The starting design is a nanobody modelled against a LysM peptidoglycan-binding domain-containing protein from an Anaerolineae bacterium. It sits across a helical patch and the neighboring loops.

Target sequence: MQAKAEAAAQARDALGRGSQPVGTRGVLGGSERTHVVVAGDSLYKIAAHFYGNGNRWPEIFEANKDIIKNPRIIRPGQKLRIP

Starting nanobody: QVQLVESGGGLVQAGGSLRLSCAASGITSSINAMGWYRQAPGKERELVAGIVTSTGSTYYADSVKGRFTISRDNAKNTVYLQMNSLKPEDTAVYYCAALRFGDNDEDYWGQGTQVTVSS

Modelled complex:
């Protein structure tokens, strides 16, 4: 069960970074990029890295509300969708 | 400096309701979220509910979903927590928080207001 879910998530990440149309998510087969949280990460810092603007952290939060219950708390190993 | 003034706590019977208010004042321009945390005796402080100030998106601890509602006055730095169907396990000191997300995260806290739910 766990390995199956993890493999599906990894396949989606690998496919989404190179093939996703600009501004489209889920409509063309669900491809999207992801980021695996490491020690020292915060949503602000991840947004700064991917968007050049840490204040866009709410976009990452909204895309991951199924696993992030508190935007102050993310844990190493979590796979976050980066919209 | 951000100052937070809570009100609305008290003693209530199980099944009852309370409404907490929190007004933020001072230098609030970079506050990214506001919310409520609580701490019961012998427990760590835990999230109850929050709201992202830029989007209005809300988030809740699983233990309060469906019973508590956070809201914010869009023209004010004031947040409210409507607490319905209260249970004795909701007894705690409730703290208002204003959260700044940045290179260095900063949190501002009120002094807390006691909520006691009797059975």
């Amino acid at each position: 069960m766990q390995a199956k879910a993890e493999a599906a998530a990894q396949a989606r990440d690998a496919l989404g970074r190179g093939s996703q149309p600009v501004g489209t998510r889920g409509v063309l087969g669900g491809s999207e990029r992801t980021h695996v949280v490491v020690a020292g990460d915060s949503l602000y810092k991840i947004a700064a890295h991917f968007y050049g603007n840490g204040n866009r952290w709410p976009e990452i939060f909204e895309a991951n509300k199924d696993i992030i219950k508190n935007p102050r708390i993310i844990r190493p190993g979590q796979k976050l969708r980066i919209p | 400096q951000v100052q937070l003034v809570e009100s609305g706590g008290g003693l209530v019977q199980a099944g009852g309701s309370l409404r907490l208010s929190c007004a933020a004042s001072g230098i609030t321009s970079s506050i990214n979220a506001m919310g409520w945390y609580r701490q019961a005796p012998g427990k760590e402080r835990e999230l109850v509910a929050g709201i992202v100030t830029s989007t209005g998106s809300t988030y809740y601890a699983d233990s309060v979903k469906g019973r508590f509602t956070i809201s914010r006055d869009n023209a004010k730095n004031t947040v409210y927590l409507q607490m319905n169907s209260l249970k004795p396990e909701d007894t705690a000191v409730y703290y208002c928080a204003a959260l700044r997300f940045g290179d260095n995260d900063e949190d501002y806290w009120g002094q807390g207001t006691q909520v006691t739910v009797s059975s």

Numbering runs sequentially along each chain, not by an antibody scheme. The nanobody's CDR2 lies against target Trp57, Pro58, Phe61, Glu62, Lys65 and Pro71, while CDR3 gathers around target Arg72 and reaches Tyr44 and Trp57. Every structure here, and every gain, loss or tie, is computed rather than measured. Each swap is made in the nanobody, and each design is compared with its parent, the best design so far.

## Design 1

In CDR2, Tyr59 packs against target Phe61 and Pro71. In CDR3, Phe101 rests on target Tyr44, Trp57, Pro71 and Arg72. What do Tyr59Met and Phe101Ile do together?

Prediction: The pair is computed to be strongly unfavorable, and no reliable pose emerges. These ring-rich surfaces may need flat aromatic partners, though neither swap can be blamed alone.

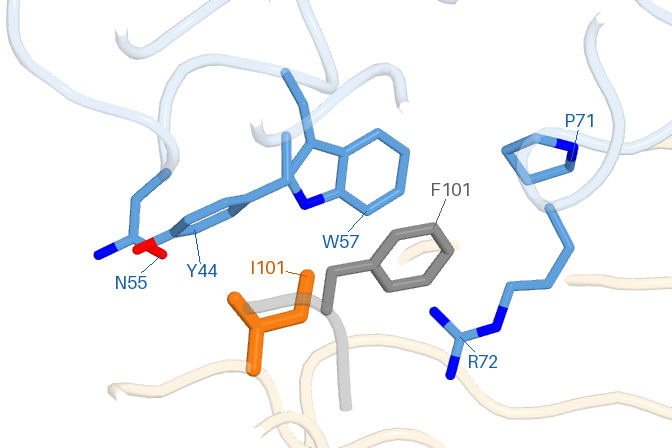
Phe101Ile laid onto the parent's pose near target Tyr44, Trp57, Pro71 and Arg72, with the old side chain gray, the new one orange and target residues blue. The close-ups each come from a single predicted structure, whose polar contacts are dashed; the text goes by what most predictions agree on, which may be fewer bonds.

## Design 2

At the same positions, how do Tyr59Trp and Phe101Leu fare?

Prediction: This combination is also computed to be highly unfavorable, with no dependable placement. Both residues stay hydrophobic, so shape probably matters: tryptophan may be too bulky, leucine may cover too little, or both.

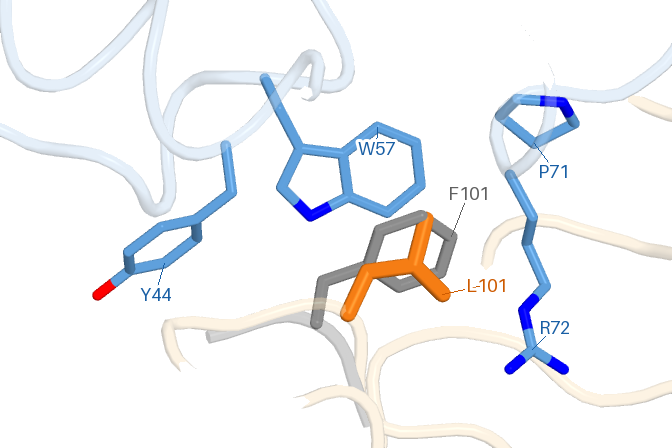
Phe101Leu with target Tyr44, Trp57, Pro71 and Arg72.

## Design 3

Asp105 in CDR3 lies against target Arg72 and forms a salt bridge with it. What follows from Asp105Ser?

Prediction: The swap is computed to be very unfavorable. Ser105 makes no lasting target contact, and the pose shifts. A neutral hydroxyl probably cannot replace the carboxylate's attraction to arginine.

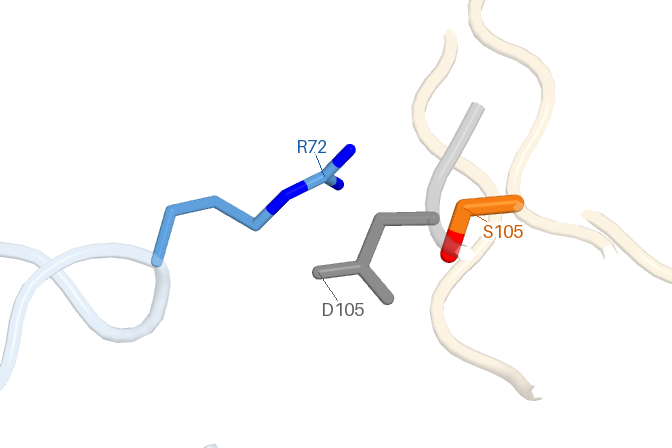
Asp105Ser with target Arg72.

## Design 4

Tyr59 covers target Phe61 and Pro71. What is the effect of Tyr59Lys alone?

Prediction: The effect is computed to be strongly unfavorable, leaving the pose uncertain. Lysine puts a flexible, charged chain on a nonpolar patch. All the replacements tried here are consistent with a preference for tyrosine's size and flat face.

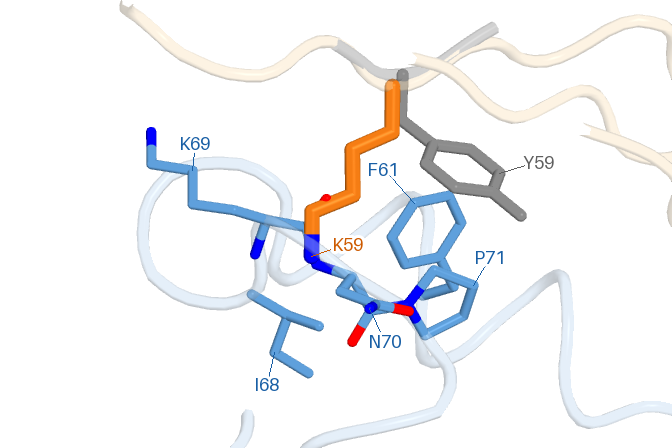
Tyr59Lys laid onto the parent's pose near target Phe61, Lys69 and Pro71.

## Design 5

Ser57 in CDR2 hydrogen-bonds to target Glu62 and Lys65, and Asp105 pairs with target Arg72. How does Ser57Gln with Asp105Lys compare?

Prediction: Computed to be far less favorable than the parent, this design finds no convincing pose. Lysine would face a like charge, and glutamine may be too long for serine's hydrogen bonds. Their contributions cannot be separated.

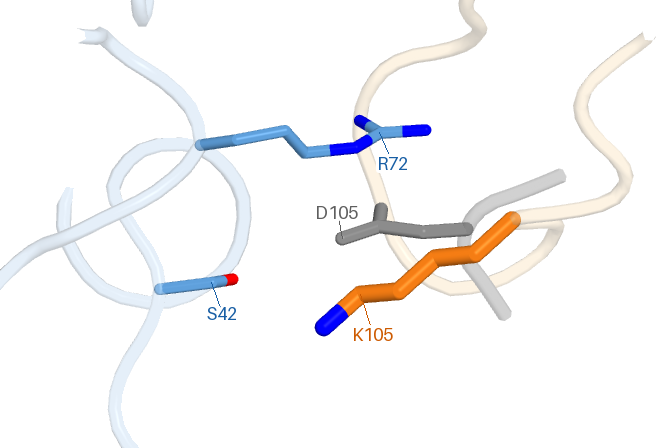
Asp105Lys laid onto the parent's pose near target Ser42 and Arg72.

## Design 6

Arg100 in CDR3 hydrogen-bonds to target Arg72 through the backbone. What happens with Arg100Asp?

Prediction: The charge reversal is computed to be markedly unfavorable. That backbone bond survives, but Phe101 leaves target Tyr44, and target Arg72 loses its packing with Asp105 and its backbone bond with Glu106. Another acid in an already acidic CDR3 may distort the loop.

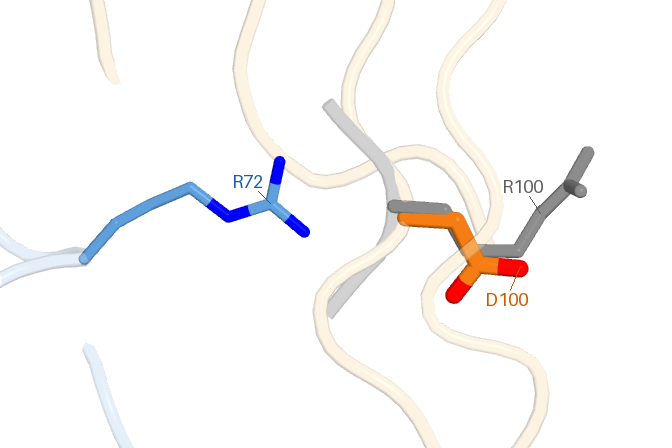
Arg100Asp with target Arg72.

## Design 7

In CDR3, Leu99 grazes target Arg72, and Asp103 only brushes target Tyr44 and Lys45. What do Leu99His and Asp103Asn bring?

Prediction: Together they are computed to be favorable, and this design becomes the parent. His99 packs against target Arg72, Asn103 remains peripheral, and framework Tyr37 gains a hydrogen bond to target Asn70. Histidine's ring may suit arginine's flat end, but removing a charge at 103 could also help, and neither swap is tested alone.

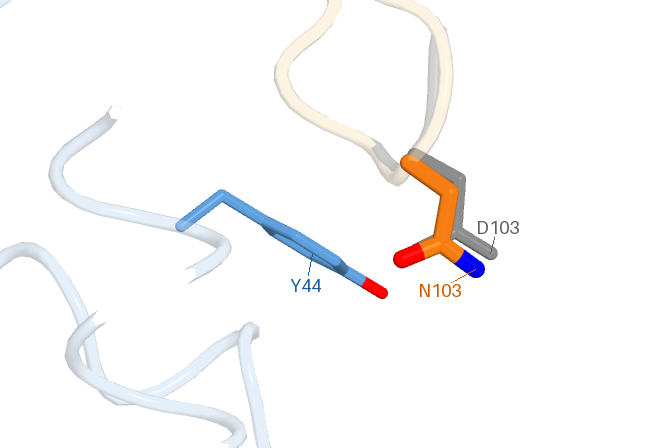
Asp103Asn with target Tyr44.

## Design 8

Asp105 still packs and pairs with target Arg72. How does the new parent respond to Asp105Tyr?

Prediction: The result is computed to be strongly unfavorable. The nanobody adopts a different pose, in which Tyr105 has no stable target contact. Serine, lysine and tyrosine all lack the negative charge, which suggests that the salt bridge helps set the pose.

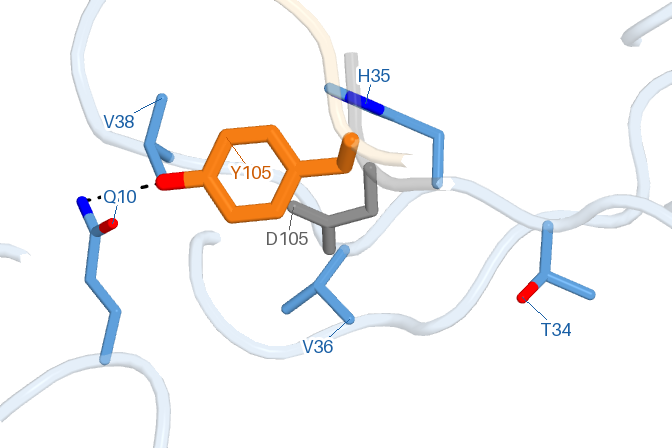
Asp105Tyr, with the parent laid onto the variant's pose, near target Thr34, His35 and Val36.

## Design 9

Thr28 in CDR1 has no persistent contact with the target. What does Thr28Ile change?

Prediction: The swap is computed to be about neutral and is not kept. Ile28 also stays clear of the target, so its extra hydrophobic surface presumably has nothing to act on.

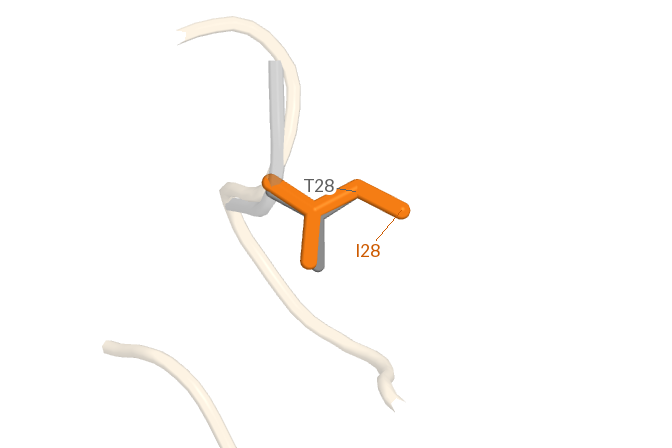
Thr28Ile, with no target residue near enough to draw.

## Design 10

Ser57 hydrogen-bonds to target Glu62 and Lys65. What comes of Ser57Pro?

Prediction: Proline is computed to be very unfavorable here, and no trustworthy pose results. It removes the hydroxyl and constrains the CDR2 backbone. Taken with the glutamine design, this suggests a need for a small polar side chain.

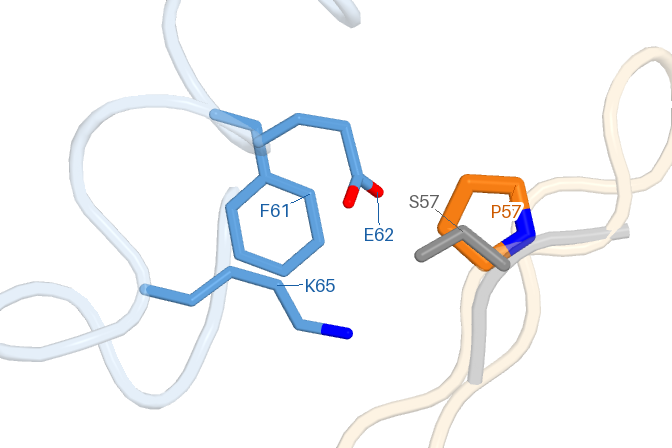
Ser57Pro laid onto the parent's pose near target Phe61, Glu62 and Lys65.

## Design 11

Ser54 in CDR2 lightly touches target Pro58. How does Ser54Arg fare?

Prediction: It is computed to be strongly unfavorable. Arg54 merely brushes target Asn55, the pose shifts, and Glu106 loses its backbone bond to target Arg72. A long, charged side chain at this edge may push the nanobody out of register.

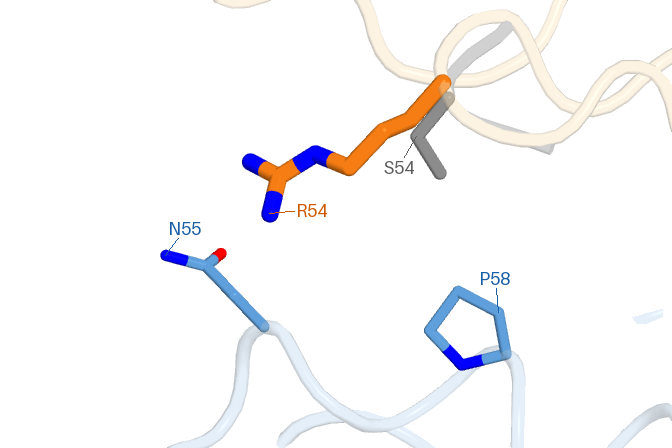
Ser54Arg with target Asn55 and Pro58.

## Design 12

Gly102 in CDR3 makes only glancing contact with target Tyr44. What is the outcome of Gly102Tyr?

Prediction: This swap is computed to be highly unfavorable. Tyr102 does pack against target Tyr44, but the backbone bond between Glu106 and target Arg72 disappears. Glycine may permit a loop shape that larger residues disturb, outweighing the added packing.

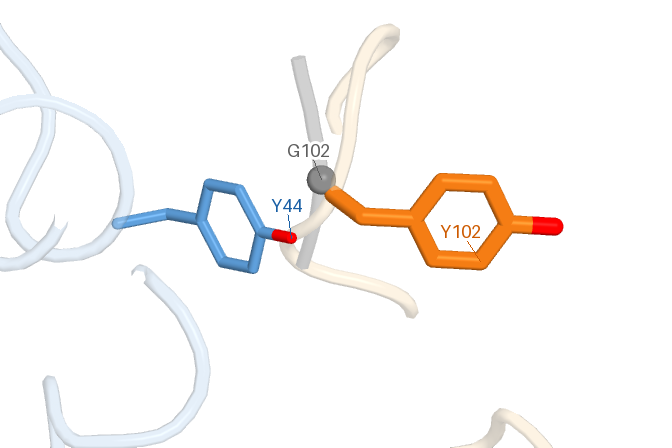
Gly102Tyr with target Tyr44.

## Design 13

Phe101 lies on target Trp57, Pro71 and Arg72, while Asn103 skims target Tyr44 and Lys45. What do Phe101Glu and Asn103Leu do?

Prediction: The two are computed to be strongly unfavorable, with no settled pose. Glutamate could in principle pair with arginine, but it would place a charge against tryptophan and proline. Losing the ring is a plausible cause, although Leu103 may contribute.

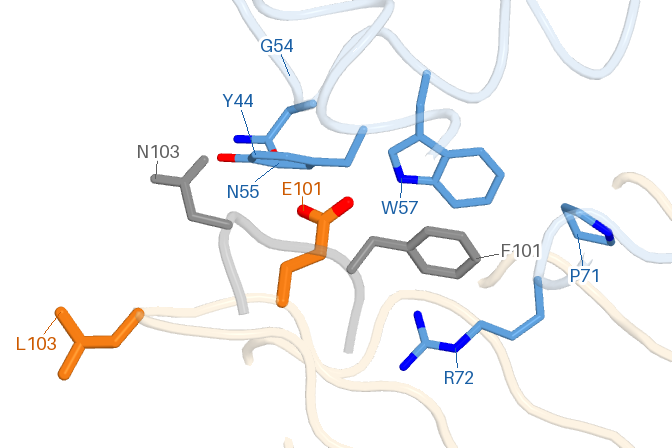
Phe101Glu and Asn103Leu laid onto the parent's pose near target Tyr44, Trp57, Pro71 and Arg72.

## Design 14

Asn32 in CDR1 packs against target Trp57. What follows from Asn32Gly?

Prediction: The swap is computed to be favorable and carries forward into the new parent. Gly32 only grazes target Trp57, so added contact does not explain the gain. Removing a polar amide from beside the ring may relieve crowding or let CDR1 relax.

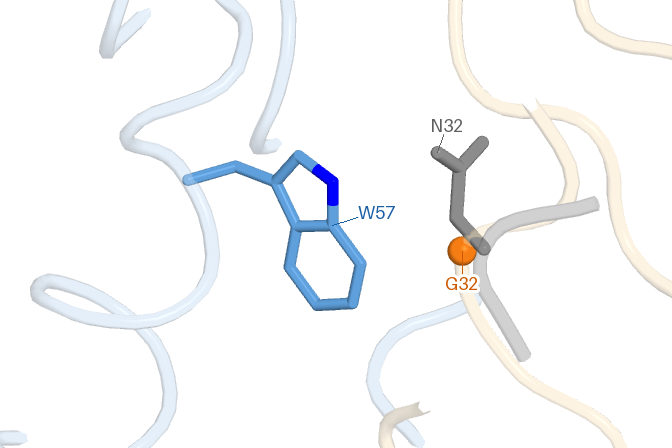
Asn32Gly with target Trp57.

## Design 15

Val52 in CDR2 nestles against target Trp57, Pro58 and Phe61, and Gly102 sits at the edge of target Tyr44. How do Val52Phe and Gly102Lys compare with the parent?

Prediction: They are computed to be much less favorable, and the nanobody cannot be placed reliably. Phenylalanine may overfill valine's space, and lysine, like tyrosine before it, may disturb the loop at 102. Either could be responsible.

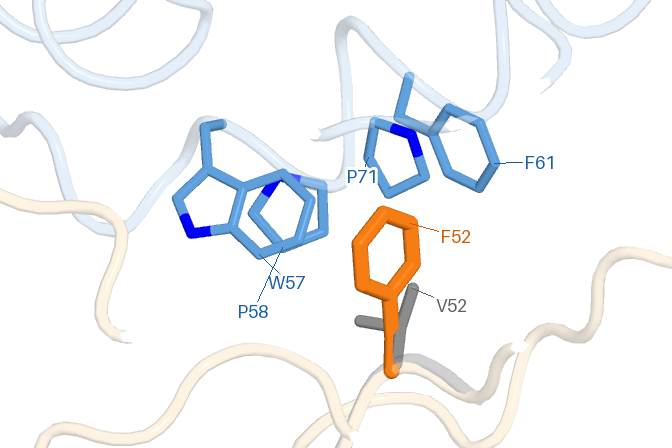
Val52Phe laid onto the parent's pose near target Trp57, Pro58 and Phe61.

## Design 16

His99 packs against target Arg72. What is the effect of His99Phe?

Prediction: The change is computed to be very unfavorable and yields no credible pose. A ring alone seems insufficient. Since nonpolar leucine allows a pose here, phenylalanine's larger, rigid shape is a likelier problem than its lack of polarity.

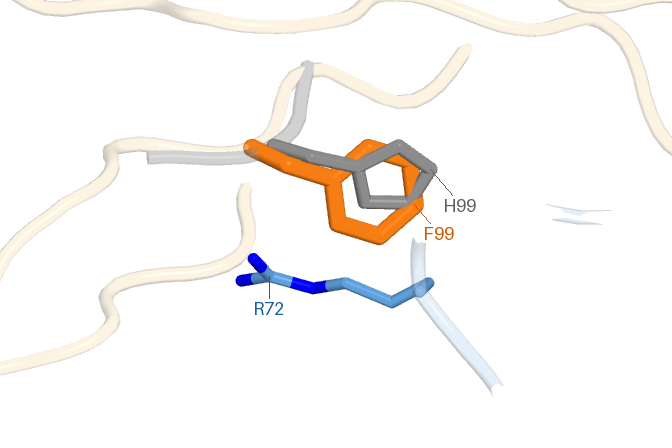
His99Phe laid onto the parent's pose near target Arg72.

## What the target wants

The best design overall is Design 14, which carries Asn32Gly, Leu99His and Asp103Asn. It is computed to be far more favorable than the start, and its interface is predicted with confidence.

Final nanobody: QVQLVESGGGLVQAGGSLRLSCAASGITSSIGAMGWYRQAPGKERELVAGIVTSTGSTYYADSVKGRFTISRDNAKNTVYLQMNSLKPEDTAVYYCAAHRFGNNDEDYWGQGTQVTVSS

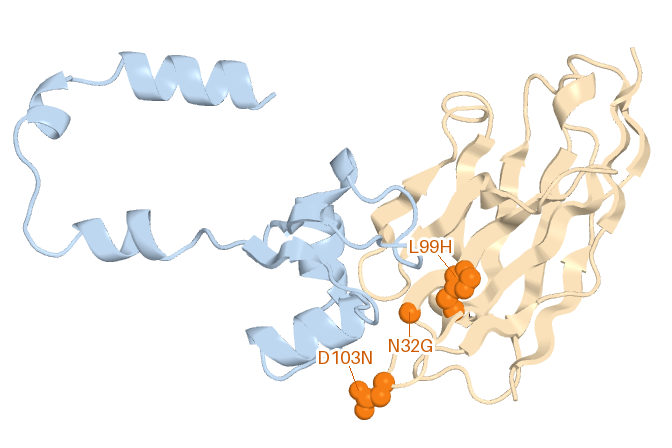
The final complex, with the target pale blue, the nanobody pale orange and the side chains that differ from the start as orange spheres.

The predictions favor a binder that surrounds target Arg72. Asp105 and Asp107 supply salt bridges, His99 and Phe101 pack against it, and Arg100 and Glu106 add backbone hydrogen bonds. Of the two salt bridges, only that of Asp105 is tested, and every replacement there is unfavorable.

On the nonpolar patch formed by target Trp57, Pro58, Phe61 and Pro71, they favor keeping compact Val52 and the aromatic rings of Tyr59 and Phe101, although 52 and 101 are only changed alongside other positions. Around it, small polar Ser57 reaches target Glu62 and Lys65, and Thr58 adds a backbone bond to that lysine. Tyr37, Leu47 and Tyr59 meet target Asn70.

The predictions also favor little bulk at the margins, with glycine at nanobody positions 32 and 102 and serine at 54. They weigh against lysine at 59, proline at 57, phenylalanine at 99, aspartate at 100, and new contacts that come at the expense of the network around target Arg72.